Biochemist: The target is a DUF6916 domain-containing protein from a Pseudomonadota bacterium: MIDQLQKNSFEPHLHTIFTIHPEGVEEPVEVTLVEVVGSESKAMTQFSALFKAAAGVFLPQGTYRIGHKQMGKHDLFLVPVVDTEGGADPLYQAAFSRLNNTNDKK

The starting nanobody, numbered sequentially, is: DVQLVESGGGVVQPGGSLRLSCVASGYTDSIYFAGWYRQAPGKEREKVAHINDKGSTNYADSAKGRFTISRDESKNTVYLQMNSLRPEDTAAYYCRALFDRDYWFYWGQGTLVTVSS

The predicted pose of the binder on its target:
Amino acid sequence: MIDQLQKNSFEPHLHTIFTIHPEGVEEPVEVTLVEVVGSESKAMTQFSALFKAAAGVFLPQGTYRIGHKQMGKHDLFLVPVVDTEGGADPLYQAAFSRLNNTNDKK
Amino acid sequence: DVQLVESGGGVVQPGGSLRLSCVASGYTDSIYFAGWYRQAPGKEREKVAHINDKGSTNYADSAKGRFTISRDESKNTVYLQMNSLRPEDTAAYYCRALFDRDYWFYWGQGTLVTVSS
Repeated sequence: MIDQLQKNSFEPHLHTIFTIHPEGVEEPVEVTLVEVVGSESKAMTQFSALFKAAAGVFLPQGTYRIGHKQMGKHDLFLVPVVDTEGGADPLYQAAFSRLNNTNDKK
Repeated sequence: DVQLVESGGGVVQPGGSLRLSCVASGYTDSIYFAGWYRQAPGKEREKVAHINDKGSTNYADSAKGRFTISRDESKNTVYLQMNSLRPEDTAAYYCRALFDRDYWFYWGQGTLVTVSS
């Protein structure tokens, strides 16, 4: 976890396309980052990134290698979620929750 | 940066053949996944065929038996052989590729195929 993702890792790339090629799936899938929400405090980082796929795309819950032209490659755990605004396109959430280092390393 | 350049489009009579080429340039790895897509006027872009890094191919129903996708690994080139062309095949044809070291797609600018009736 040396190159940990933060909320501000994603925010510059809102509305851009990420590529996923799940194992066992013939055609790689493109998703769009549509939302980044959450907060970071001195003690804790908690945020989520929401990705939208085209109609007809199905990704089961799991860990996926995701590529982005600016961010490079990352492994993200994606969970299908319901579109609370009633859209038909599938949505997938990556959630990040970790304790920050609150003690100095000496 | 990688760029994809298509060629081989043109105007052909029904029943004719065309061979499209897609050449990757710039800093490139092995092709992990490549495909040909098309968009006819007033329609959404659709897959025609794809090929993966193990040579496995897949075709849209409209292309099966008439079109053949292939690749030349030594030249980072992908081909679409189109036989028995029909007026319904008239479209802009786009190459799309994903490389081993990258996990994002590159698109070509497209090449126009017109099948006159």

Structural biologist: Nothing here is measured in a lab: the structures and the verdict on each change come from computational predictions.

Biochemist: What does F33I+L98F+Y103N do to the nanobody?

Structural biologist: It is expected to hurt, so the starting sequence remains the baseline. Position 33 lies in CDR1, the others in CDR3. Neither design is placed reliably on the target, so contacts cannot explain the difference.

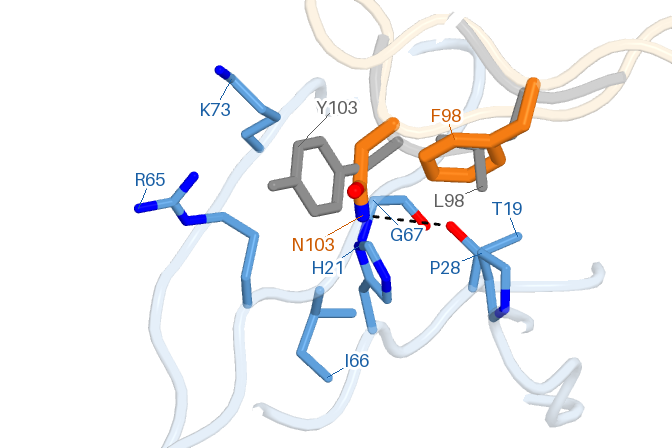
Y103N and L98F near target Thr19, Pro28 and Arg65, with old side chains gray, new ones orange and target residues blue. The close-ups each come from a single predicted structure, whose polar contacts are dashed; the description keeps to bonds found in a majority of the models.

Biochemist: And Y103F alone?

Structural biologist: Predicted binding is greatly improved, and this becomes the baseline. The nanobody now settles into a defined position, with its Phe103 against target Thr19, Ile20, His21, Arg65, Ile66, Gly67 and Lys73. Only a hydroxyl is removed, suggesting that this site welcomes an aromatic ring but cannot accommodate a polar tip.

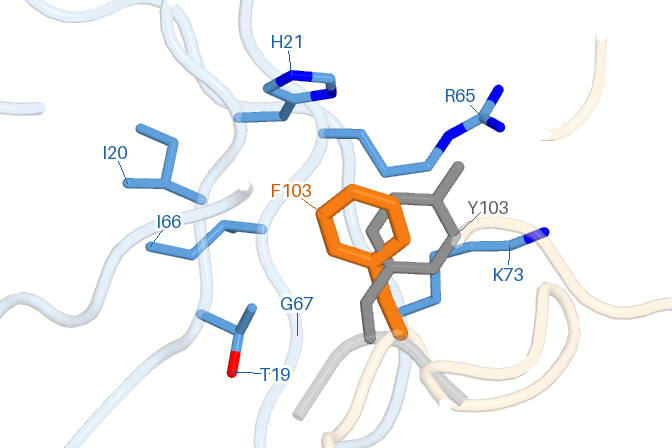
Y103F among target Thr19, Ile20, His21, Arg65 and Ile66.

Biochemist: What about L98Y, also in CDR3?

Structural biologist: It underperforms the baseline in silico. The leucine rests on target Thr19 and Pro28, and tyrosine also reaches His21 and Pro22. Other contacts appear, but binder Tyr32 loses its hydrogen bond to target His21, and binder Asp100 its salt bridge to target Lys73. The added bulk may displace its neighbours.

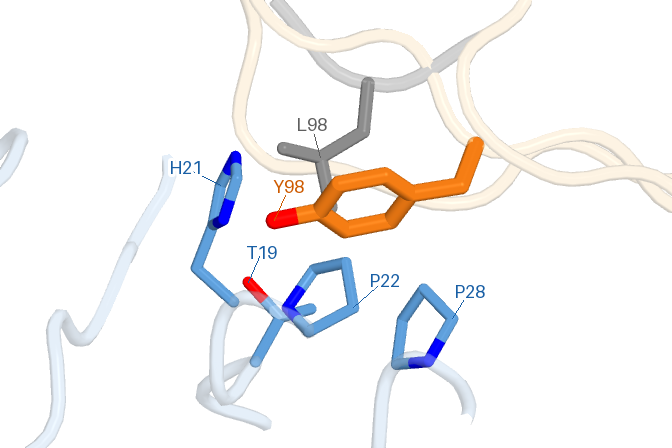
L98Y beside target Thr19, His21, Pro22 and Pro28.

Biochemist: How does F103L fare?

Structural biologist: It is less likely to bind, by the model. The ring's contacts with the target strands give way to an uncertain placement. Leucine is hydrophobic too, so size and flatness probably matter here.

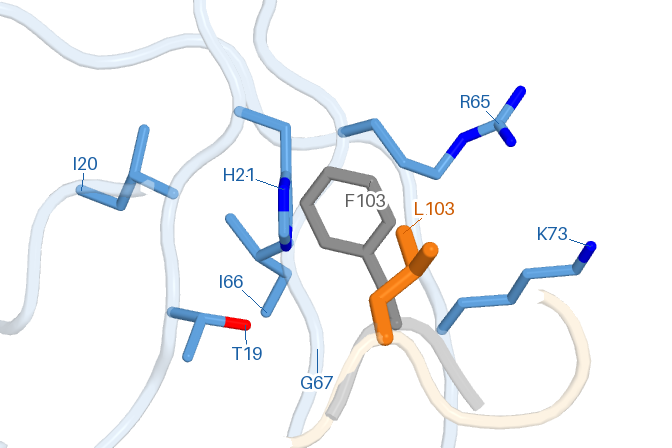
F103L with target Ile20, His21, Ile66 and Gly67.

Biochemist: And D102Y, next door?

Structural biologist: The predicted effect is strongly negative. The aspartate only grazes target Gly67, His68, Gly72 and Lys73, yet with tyrosine no convincing complex forms. Such light contacts explain little, though crowding or the lost charge could contribute.

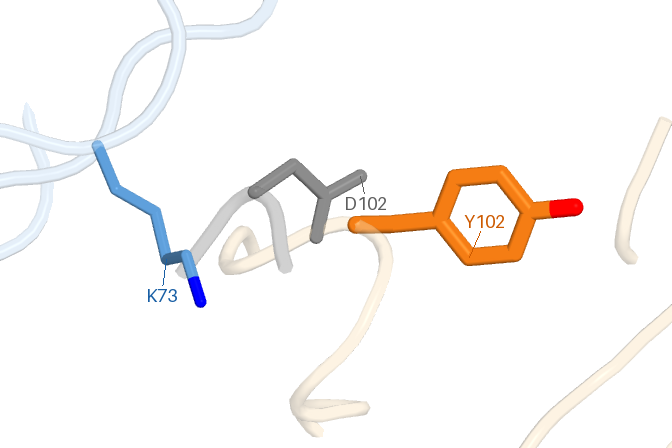
D102Y near target Lys73.

Biochemist: What happens with Y32A+R101S+F103Q?

Structural biologist: Predicted binding is reduced. In CDR1, Ala32 hardly reaches target His21, which the tyrosine hydrogen-bonds. Binder Ser101 gains a backbone hydrogen bond to target Lys73, but binder Asp100 loses its bonds to that lysine. Of the ring's target partners, glutamine keeps only Arg65 and Lys73. No single change can be blamed.

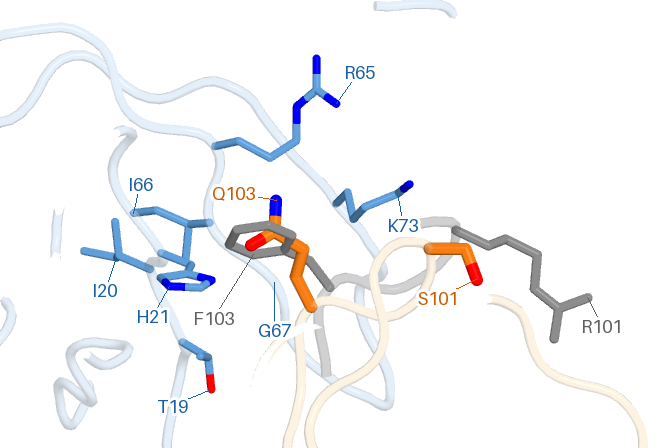
F103Q and R101S with target His21, Arg65 and Lys73.

Biochemist: What about F33V in CDR1?

Structural biologist: It is expected to hurt badly. The phenylalanine lies against target Glu27 and Pro28, whereas with valine the nanobody has no dependable position. Aromatic rings stack well on proline, and valine may be too short to substitute.

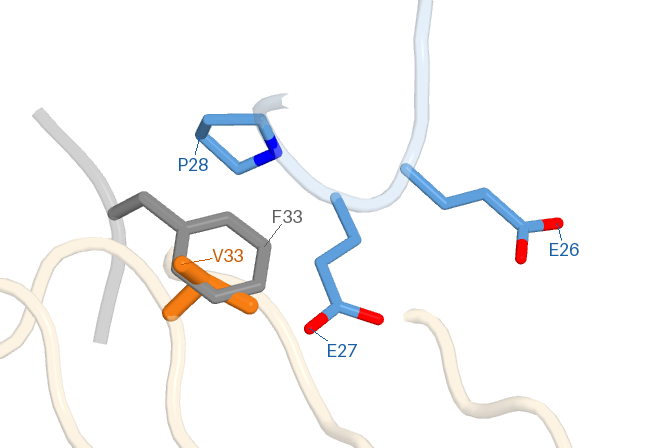
F33V beside target Glu26, Glu27 and Pro28.

Biochemist: And F103T?

Structural biologist: That design is far less likely to bind, by the model, and its placement becomes unclear. Small, polar threonine presumably cannot span the target's Ile20 and Ile66 strands as the ring does.

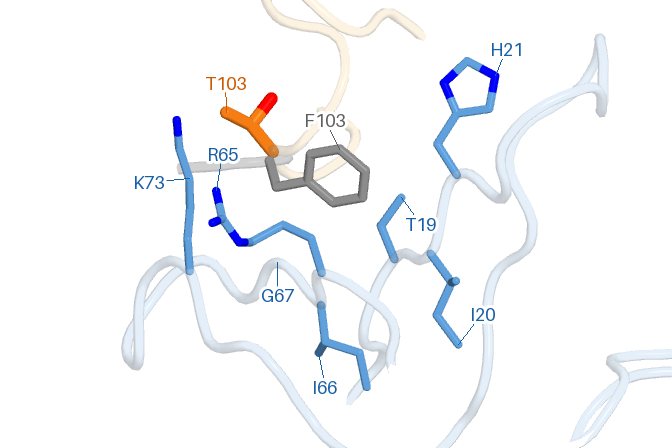
F103T among target Thr19, Ile20, Arg65 and Ile66.

Biochemist: Further along CDR3, what does F105Q do?

Structural biologist: The predicted effect is negative. Phenylalanine contacts target Thr19 and Pro28, while glutamine instead hydrogen-bonds to target Glu30. Binder Phe103 also slips off target Thr19. The new polar bond apparently fails to repay the lost packing.

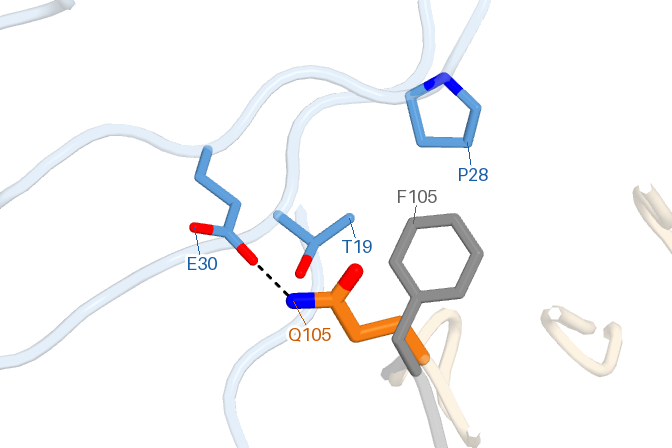
F105Q with target Thr19, Pro28 and Glu30.

Biochemist: How about W104D?

Structural biologist: Predicted binding is sharply reduced. This CDR3 tryptophan covers target Ile17, Phe18, His68 and Lys69, and with aspartate no clear arrangement emerges. A small charged group is probably a poor replacement for that broad ring.

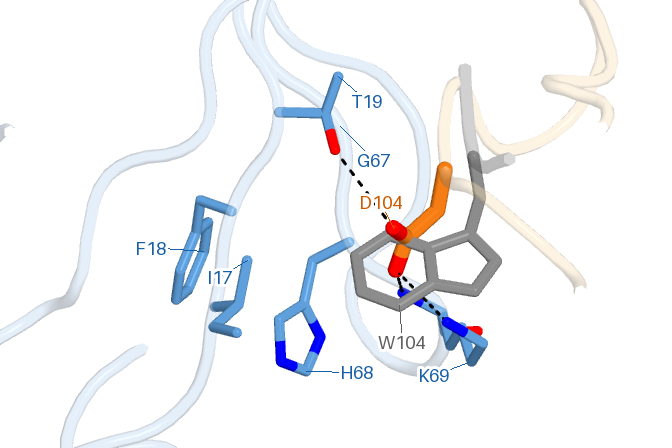
W104D near target Ile17, Phe18, His68 and Lys69.

Biochemist: And R96S, at the start of CDR3?

Structural biologist: It underperforms heavily in silico. The arginine forms a salt bridge with target Glu27, and serine leaves the complex unresolved. Losing either the charge or the long side chain could be responsible.

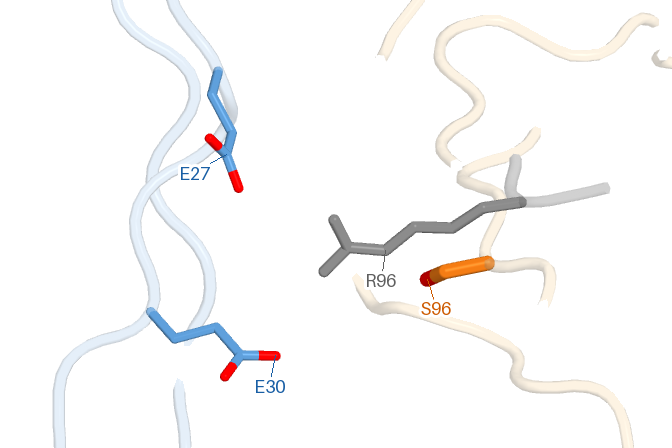
R96S with target Glu27 and Glu30.

Biochemist: What does F105W do?

Structural biologist: It is expected to help, and joins Y103F in the baseline. The larger ring keeps target Pro28 but leaves target Thr19, as does binder Leu98. Meanwhile binder Trp104 gains target Thr19 and Gly67, so the benefit may come from seating that neighbour better.

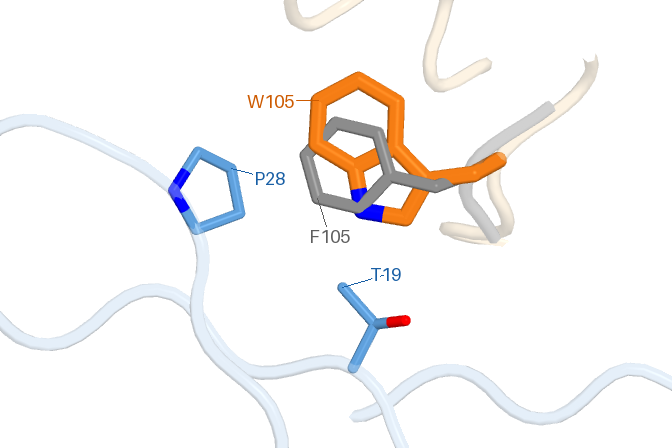
F105W beside target Thr19 and Pro28.

Biochemist: What about N52M+R96M+R101A?

Structural biologist: It outperforms the baseline in silico, and all three changes are carried forward. In CDR2, Met52 reaches target His21, where asparagine has no lasting contact. Binder Arg96 has already lost its steady contact in the F105W baseline, and methionine makes none, while position 101 only brushes target Lys73 either way.

Elsewhere, framework Tyr37 gains a hydrogen bond to target Glu27, framework Lys47 moves its salt bridge from target Glu27 to Glu26, and binder His50 loses its hydrogen bond to the latter. The methionine's packing may contribute, but no change is isolated.

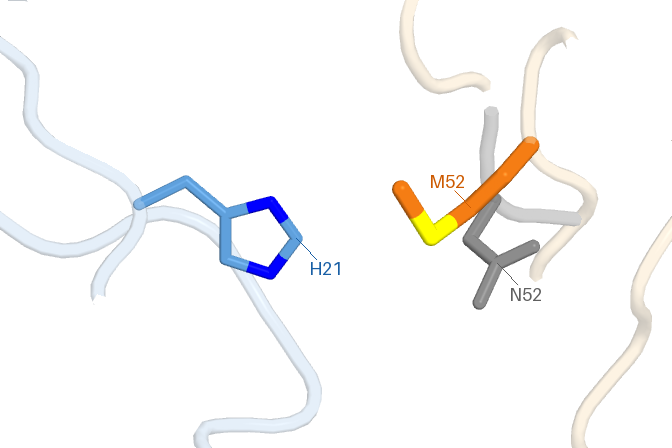
N52M next to target His21.

Biochemist: How does W104F compare with that baseline?

Structural biologist: Predicted binding is reduced. Phenylalanine keeps target His68 and Lys69 but gives up Ile17, Phe18, Thr19 and Gly67. The backbone hydrogen bond between binder Phe103 and target Thr19 also goes. A single ring seems too small for this patch.

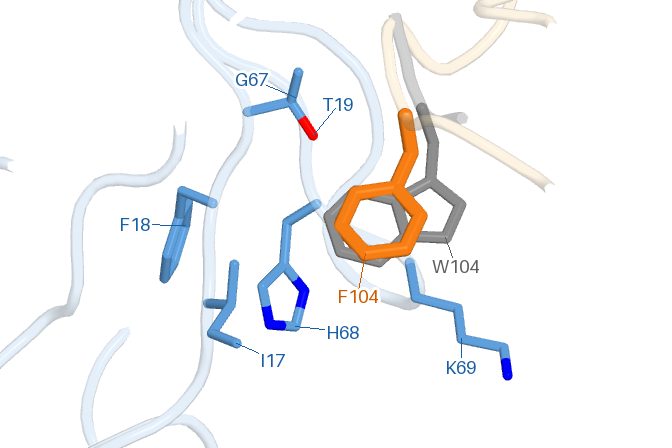
W104F with target Ile17, Phe18, His68 and Lys69.

Biochemist: And D53E in CDR2?

Structural biologist: It is expected to hurt. Neither acid touches the target consistently, but binder Phe103 loses its backbone bond to target Thr19, and binder Trp105 leaves target Val29. The effect looks indirect, and its cause is unclear.

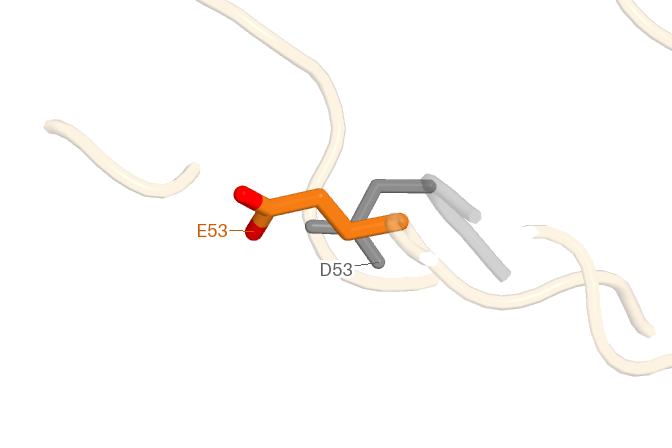
D53E, with no target residue close enough to draw.

Biochemist: What about T28I+D53E+W104F?

Structural biologist: The predicted effect is negative and large. Binder positions 28, in CDR1, and 53 make no stable target contact before or after. Binder Phe104 again holds only target His68 and Lys69, and the backbone bond to target Thr19 disappears. Two of these changes are unfavourable alone and may compound, while the share of T28I is unknown.

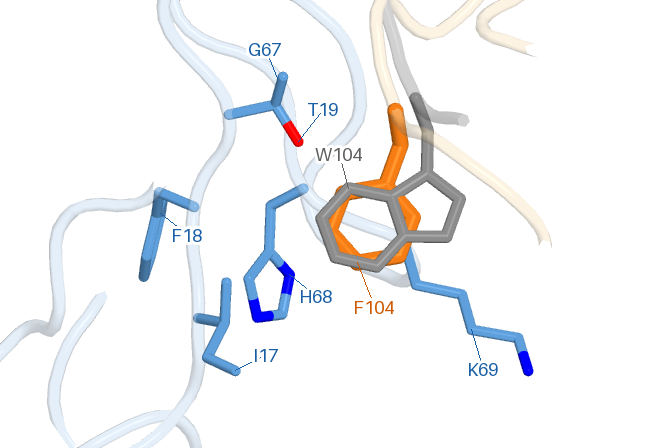
W104F beside target Ile17, Thr19, His68 and Lys69.

Biochemist: And A101L in CDR3?

Structural biologist: It is less likely to bind, by the model. Both side chains merely skim target Lys73, which explains little. Binder Leu98 regains target Thr19 while binder Phe103 loses its backbone bond there, hinting at a shifted loop.

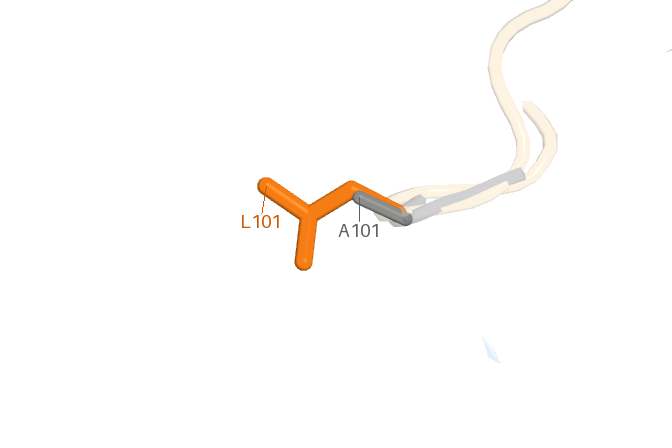
A101L, with no target residue near enough to show.

Biochemist: Which design comes out best overall?

Structural biologist: The one carrying N52M+R96M+R101A+Y103F+F105W. Its predicted binding is far better than the starting design's, though the modelled interface is only moderately certain.

Its sequence is: DVQLVESGGGVVQPGGSLRLSCVASGYTDSIYFAGWYRQAPGKEREKVAHIMDKGSTNYADSAKGRFTISRDESKNTVYLQMNSLRPEDTAAYYCMALFDADFWWYWGQGTLVTVSS

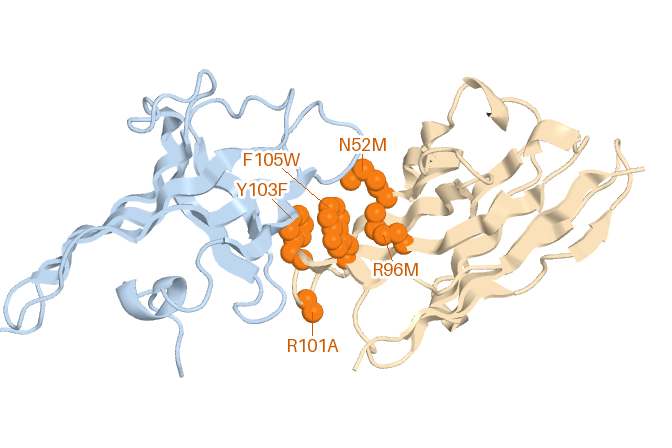
The final complex, with the target pale blue, the binder pale orange and side chains that differ from the start as orange spheres.

Biochemist: So what does this target want from a binder?

Structural biologist: The predictions favour three aromatic residues in CDR3. Phe103 lies across the target's Ile20 and Ile66 strands, with a backbone hydrogen bond to target Thr19. Trp104 covers the target patch around Ile17 and His68, and Trp105 meets target Thr19 and Pro28 through Glu30.

Around them, the preferred design sets binder Phe33 on target Pro28, and binder Tyr32 and Met52 on target His21. Polar pairs complete the interface: binder Asp100, Lys47 and Tyr37 with target Lys73, Glu26 and Glu27, respectively.

On the binder, the predictions argue against tyrosine, leucine or small polar residues at 103, smaller side chains at 33 and 104, glutamine at 105, and the bulkier replacements tried at 53, 98 and 102. Position 101 does better with alanine than leucine. Serine at 96 is disfavoured, although methionine there in the best design suggests that a positive charge is not always needed.